The target is a type II toxin-antitoxin system death-on-curing family toxin from Actinomycetes: MIRVLSVGHVQLIYAEQVRAGRLRDFGLLDGAVAAPYQNVFGHELYPTLAQKAGKLLEGIQRVQAYTDGNKRLAWLSTMTLLEMNGQTIMEVSASEVDGFVRGLVGVPDAEVKAALWLNDRLTSFS

The starting design is a 92-residue minibinder: STEEIMEILYKELYEEVKEFKIEEEGVDDDDVVKEFLKEAKKAYKKRWKQDLKAANKMDGGDDDDDVEVKEDLTFALFFILFVRALLRQLRQ

This is the structural model for those sequences.
Amino acid sequence: MIRVLSVGHVQLIYAEQVRAGRLRDFGLLDGAVAAPYQNVFGHELYPTLAQKAGKLLEGIQRVQAYTDGNKRLAWLSTMTLLEMNGQTIMEVSASEVDGFVRGLVGVPDAEVKAALWLNDRLTSFS
Amino acid sequence: STEEIMEILYKELYEEVKEFKIEEEGVDDDDVVKEFLKEAKKAYKKRWKQDLKAANKMDGGDDDDDVEVKEDLTFALFFILFVRALLRQLRQ
């Protein structure tokens, strides 16, 4: 069973590690954080960890719930979700990560592209 | 206080790992539990540092030299969740 990253967890990450601005809209944040766990007629829309992580990354960045630091929050929250589930990604340079996250802005099917990128790099934490 | 909360959380985690080692590996040895947690924390801090470096790069800042992982309450909470995830994986 995939462990859930809550909106409370995300707010804590922002307050302690990002702190670039303030929360503008809690409802937008809550919705983006909850979206990976959507279930329609008993079927999960994002059944795998990589799919949930991709949706989380895309969603936090897209909704812009904070006044600043939304890309940083999206990345840190996504990595925390993976780590809570015993996974991480193989080593990738900070520049490559930055280019990847920036490359999702305004792109069709961004959550799918994020899920594929993450899944290709997913590894067990040991 | 924050220190008291962290002490309680780490004590509870210690007992969870100890129970796992007894139940799943047949090992009742405090040194084994302590070494497991030491290595898990080392690995988690390394990854968290990398995650922070990447996040800092997104604002055009430095991506290497001044990133320090503080073992505050936030770290403790997420580290504990990480260890619980490791234990679930090892059961499988």

The site is mostly helical. Binder helix 2 lies across target W75, L76 and M79, flanked by charged R72, E83 and D98, while helix 3 runs from target L12 and E16 toward M84 and F125. All structures and effects on binding are computed, not measured. Each trial modifies the best design so far, called the parent.

## Trial 1

The replacements are F82->Y and R88->Q in helix 3. F82 rests on target F125; R88 hydrogen-bonds to the target M84 backbone but sits against like-charged R3. Were the binder to adopt both, predicted binding would be about unchanged, so the parent stays. Y82 keeps the F125 contact and Q88 disengages, perhaps trading a hydrogen bond for relief from repulsion.

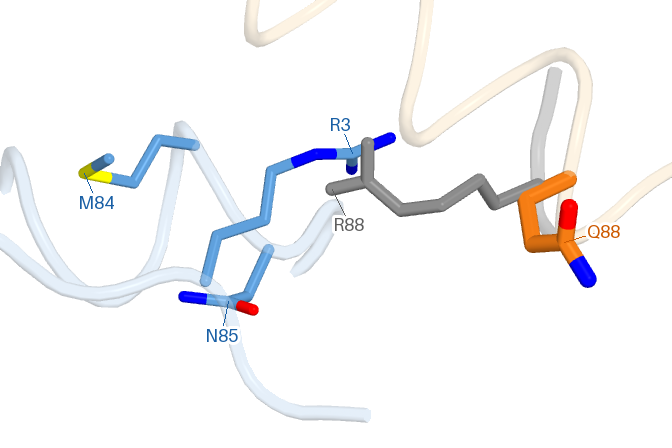
R88->Q near target R3, M84 and N85, with the old side chain gray, the new one orange and target residues blue. The close-ups each come from a single predicted structure, whose polar contacts are dashed; the discussion ignores those that don't recur across predictions.

## Trial 2

D51->H replaces a helix 2 aspartate that touches target M79 and lies near acidic E83. In silico, affinity improves, and the variant becomes the parent. H51 retains M79 and hydrogen-bonds to target E83, adding a backbone hydrogen bond with W75. Turning a repulsion into a hydrogen bond probably explains the gain.

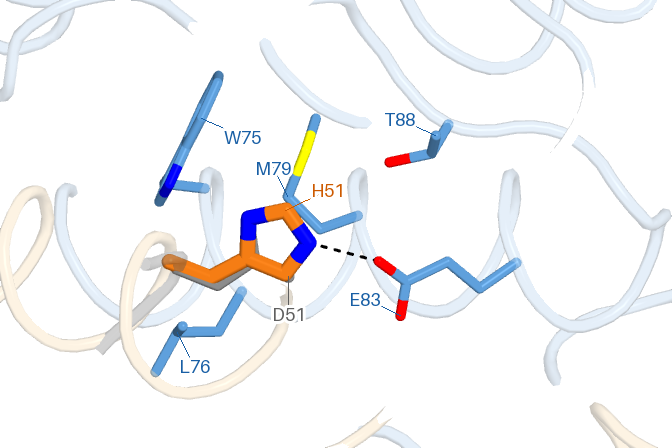
D51->H with target W75, M79 and E83.

## Trial 3

K57->F changes a helix 2 lysine lying against target A94, S95 and D98. The modelled interaction is essentially unaffected, and the replacement is set aside. F57 meets the same residues, suggesting that this small, partly polar patch offers a ring nothing extra.

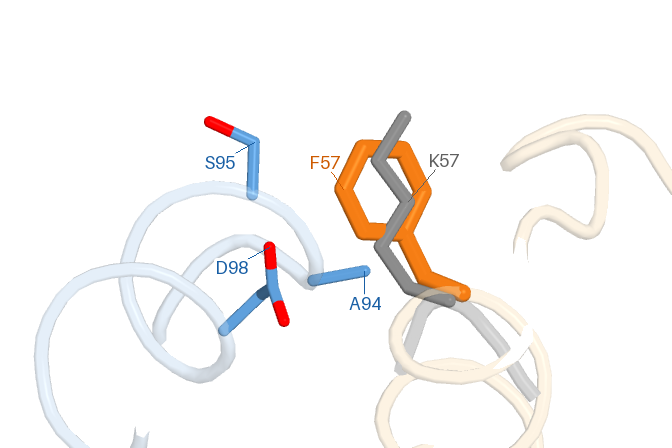
K57->F with target A94, S95 and D98.

## Trial 4

R47->K in helix 2 accompanies D72->N in the loop. R47 hydrogen-bonds to target T88 and the I89 backbone and touches F125; binder D72 lies near acidic target E16. Swap in both and the design is predicted to bind more strongly, becoming the parent. K47 keeps the I89 bond, and N72 hydrogen-bonds to E16. Removing another pairing of acids is a plausible cause, though neither replacement is tested alone.

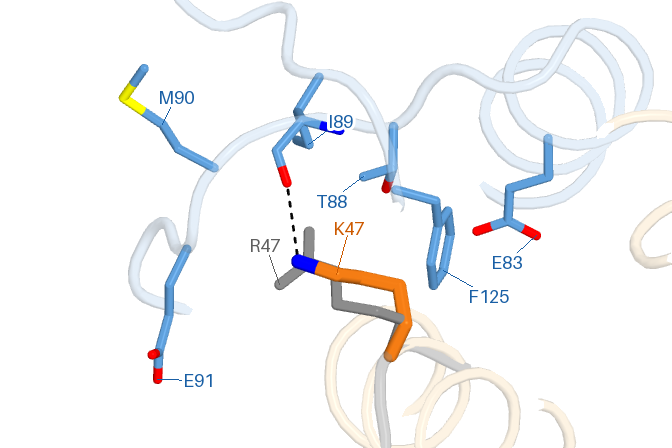
R47->K with target T88, I89 and F125.

## Trial 5

K57->F is tried on the new parent, where the lysine still contacts target A94, S95 and D98. The prediction is no real gain or loss, and K57 stays. Again the ring finds no additional partner.

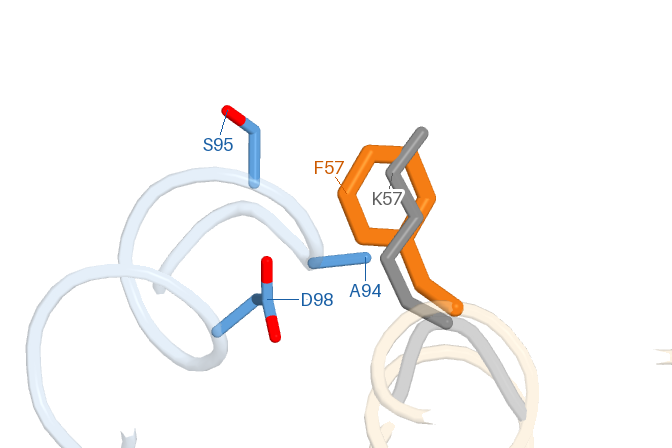
K57->F beside target A94, S95 and D98.

## Trial 6

A54->P alters a helix 2 alanine nestled against target W75, A94 and V97. It leaves the predicted hold far looser and is discarded. P54 has the same neighbors, so contacts do not explain the loss. Proline lacks a backbone amide hydrogen and probably strains the helix.

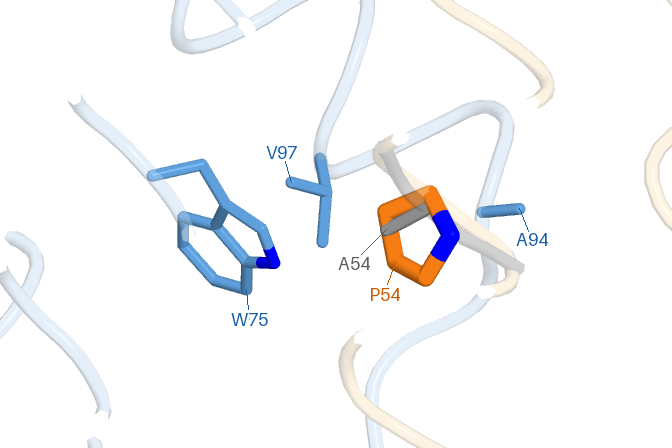
A54->P with target W75, A94 and V97.

## Trial 7

Helix 2 receives A43->V, Y44->H, A54->F and A55->V. A43 grazes target F125, and Y44 grazes E83 and F125. A54 sits against target W75, A94 and V97, and A55 against R72 and L76. Adopting the set would bring a large predicted loss of binding, so the parent stands.

Contacts nevertheless form: V43 with target F125, H44 with E83, F54 with V92 and V55 with W75. Binder Q50, H51 and K57 meanwhile lose interactions. Bulk at 54 and 55 may keep the helix from seating, although no replacement is isolated.

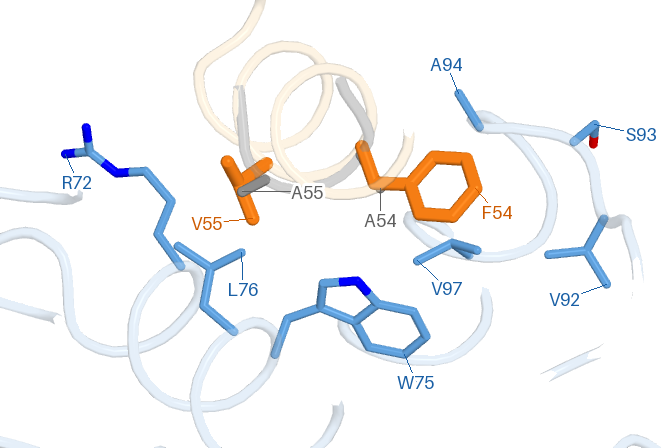
A54->F and A55->V with target R72, W75, L76, V92 and V97.

## Trial 8

Q89->N shortens a helix 3 residue that touches target G86 and hydrogen-bonds to its backbone. Computed affinity is on par with the parent, which is retained. N89 preserves the hydrogen bond, apparently enough here.

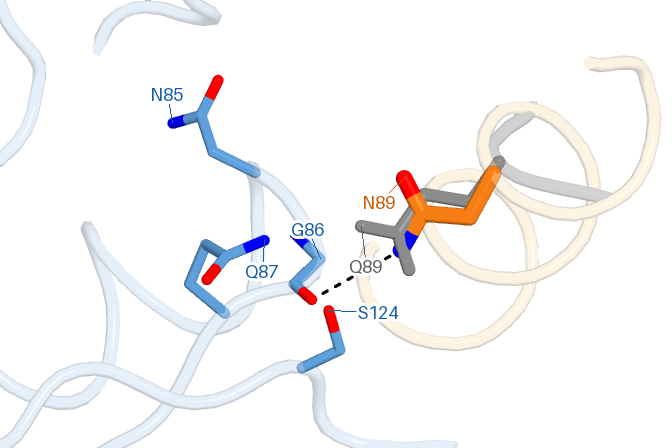
Q89->N with target N85, G86 and Q87.

## Trial 9

D59->N, K70->E, T74->S and F78->I span helix 2, the loop and helix 3. D59 lies near acidic target D68, and K70 has no stable partner. T74 touches target L12 and E16, while F78 touches H9, I13 and T80. The predicted interaction benefits, and all four pass into the parent.

N59 hydrogen-bonds to target R72, E70 forms a salt bridge with target R19, and S74 hydrogen-bonds to target E16 and Q17. I78 keeps only T80, and binder Y44 gains a hydrogen bond to target E83. Better charge and polar matching may outweigh the lost packing, but the credit cannot be divided.

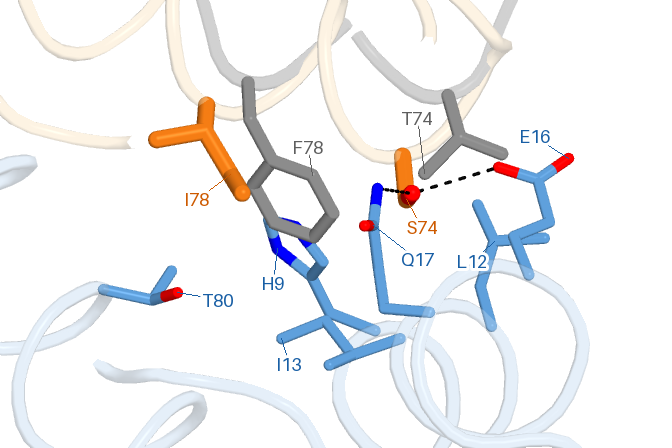
T74->S and F78->I with target I13, E16, Q17 and T80.

## Trial 10

K57->F and Q89->N are combined. K57 contacts target A94, S95 and D98, and Q89 bonds to the target G86 backbone. With both swapped in, the design ends up a weaker predicted binder and is dropped. F57 keeps its neighbors, but N89 scarcely reaches G86, and binder H51 loses its backbone hydrogen bond with target W75. These losses may explain why replacements tolerated singly in earlier parents are costly here.

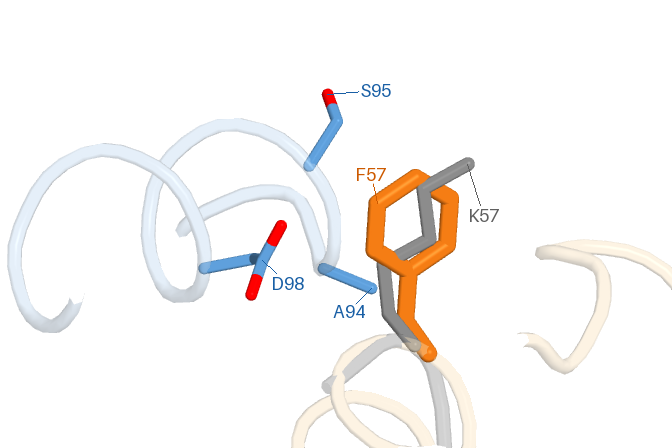
K57->F against target A94, S95 and D98.

## Trial 11

The replacements are H51->L, D63->N, L73->Y and R84->Q. H51 engages target W75, M79 and E83, and loop residue D63 hydrogen-bonds to target S95. In helix 3, L73 contacts target L12 and E16, and R84 brushes R3. The variant is dropped, as it is expected to bind far worse.

Y73 keeps its contacts and Q84 bonds to R3, but N63 releases S95, and neither L51 nor binder Y44 engages target E83. Leaving that carboxylate without these partners is one likely contributor.

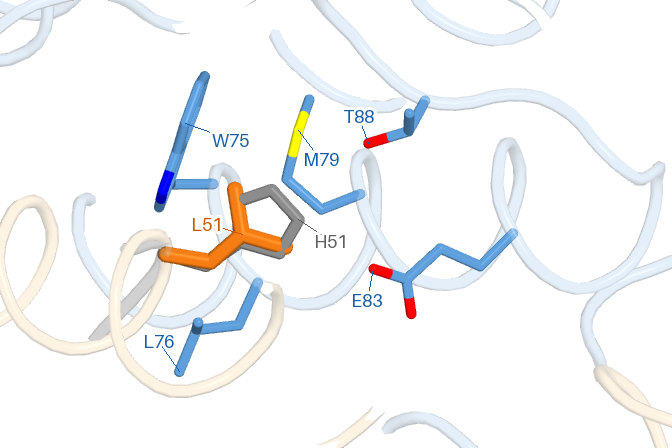
H51->L with target W75, M79 and E83.

## Trial 12

K53->R changes a helix 2 residue skimming target A94, and L81->S a helix 3 residue resting on target M84. The pair leaves the modelled hold much as it was and is not kept. Both contacts persist, suggesting that these positions are fairly permissive.

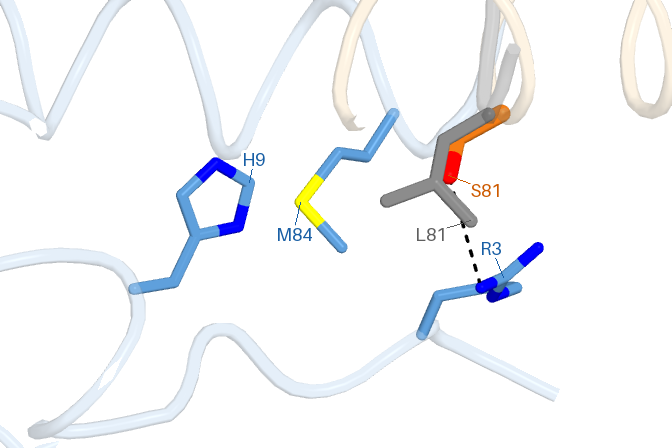
L81->S with target R3, H9 and M84.

## Trial 13

The replacements are L52->I, E70->Q, S74->V and L77->I. L52 in helix 2 touches target L76, and E70 pairs with R19. S74 hydrogen-bonds to target E16 and Q17, and nearby L77 grazes H9 and L12. Were the binder to take these on, predicted binding would fall sharply, so the parent remains.

I52 makes only glancing contact, as does I77. Q70 loses the salt bridge, and V74 keeps its packing but no hydrogen bonds to the target. Removing the charge and the hydroxyl plausibly accounts for much of the combined loss.

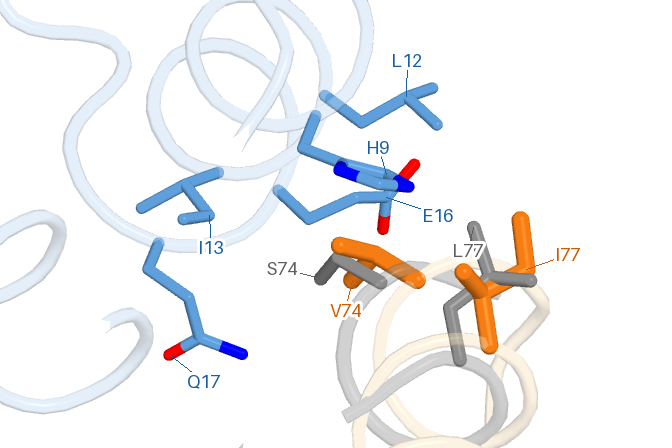
S74->V and L77->I with target H9, L12, E16 and Q17.

## Trial 14

F75->T replaces a helix 3 ring that only brushes target E16 and Q17. In silico, affinity declines steeply, and F75 stays. T75 makes equally slight contact, so its direct interactions offer no explanation. Binder Y44 loses target E83 and F125, hinting that the ring supports the arrangement of the binder's own helices.

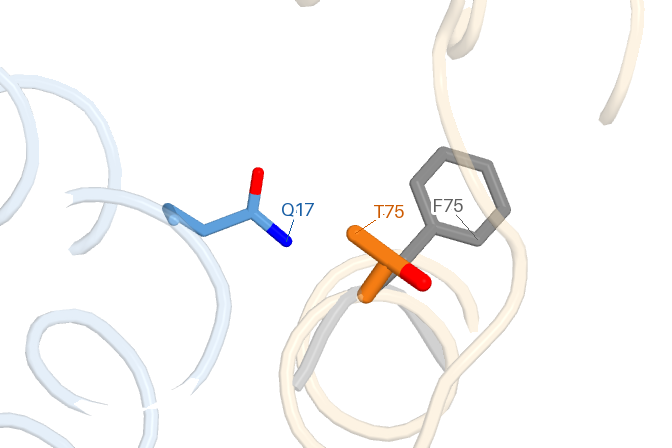
F75->T with target Q17.

## Trial 15

K21->L alters a helix 1 residue with no persistent target contact. The computed interaction is essentially unaffected, and the parent is kept. L21 also stays off the interface, which probably explains the result.

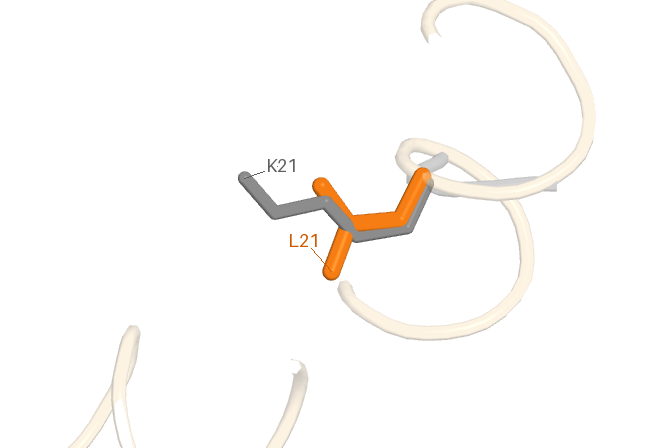
K21->L, with no target residue close enough to be drawn.

## Trial 16

A55->S and M58->F in helix 2 join L73->K and L81->V in helix 3. A55 touches target R72 and L76, while M58 lies among target K71, R72, W75, D98 and V101. L73 contacts target L12 and E16, and L81 meets M84. Swap these in and the design is predicted to be a much weaker binder, so it is discarded.

The new residues keep those partners, and F58 adds target V97. However, binder N59 and Q89 lose their hydrogen bonds to target R72 and G86. A rigid ring at 58 or a hydroxyl at 55 may disturb close packing, though the cause is not isolated.

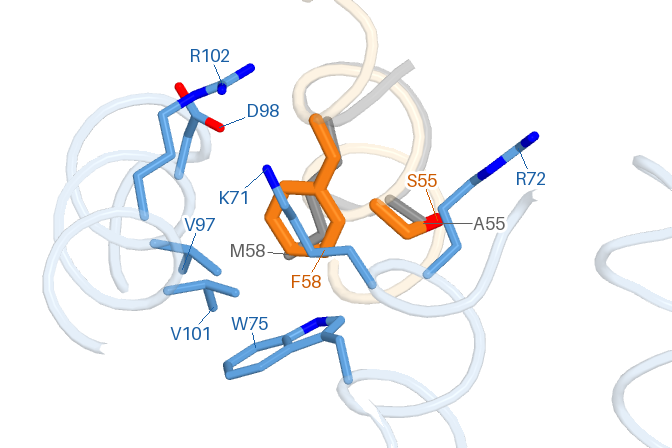
M58->F and A55->S with target K71, R72, W75, V97 and V101.

## The resulting design

The best design comes from trial 9 and is predicted to bind far better than the start. It carries R47->K, D51->H, D59->N, K70->E, D72->N, T74->S and F78->I: STEEIMEILYKELYEEVKEFKIEEEGVDDDDVVKEFLKEAKKAYKKKWKQHLKAANKMNGGDDDDDVEVEENLSFALIFILFVRALLRQLRQ

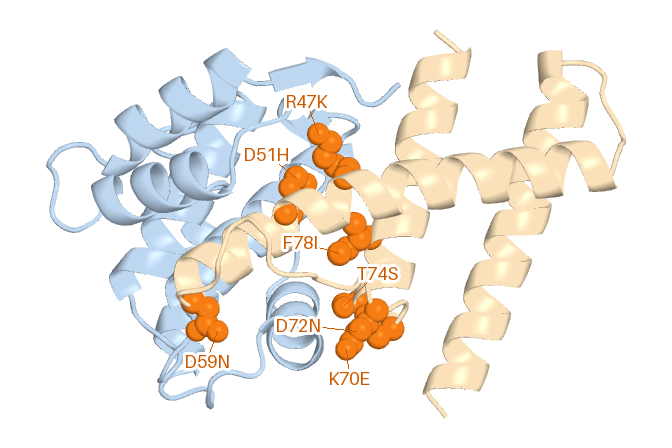
The final complex, with the target pale blue, the binder pale orange and side chains that differ from the start as orange spheres.

The predictions favor a helix 2 seated closely on the target surface around W75, with small alanines at binder positions 54 and 55 and a flexible methionine at 58. Around this core they favor matched polar partners. The clearest is binder H51 for target E83. Support for N59 facing target R72, E70 facing R19, and N72 and S74 facing E16 and Q17 comes only from combined replacements. Binder F75 is favored despite its slight contact, whereas positions 21, 53 and 82 appear tolerant.

The predictions disfavor binder acids beside target carboxylates and proline at 54. Less directly, they argue against added bulk at 54, 55 and 58, and against nonpolar side chains at 51 and 74.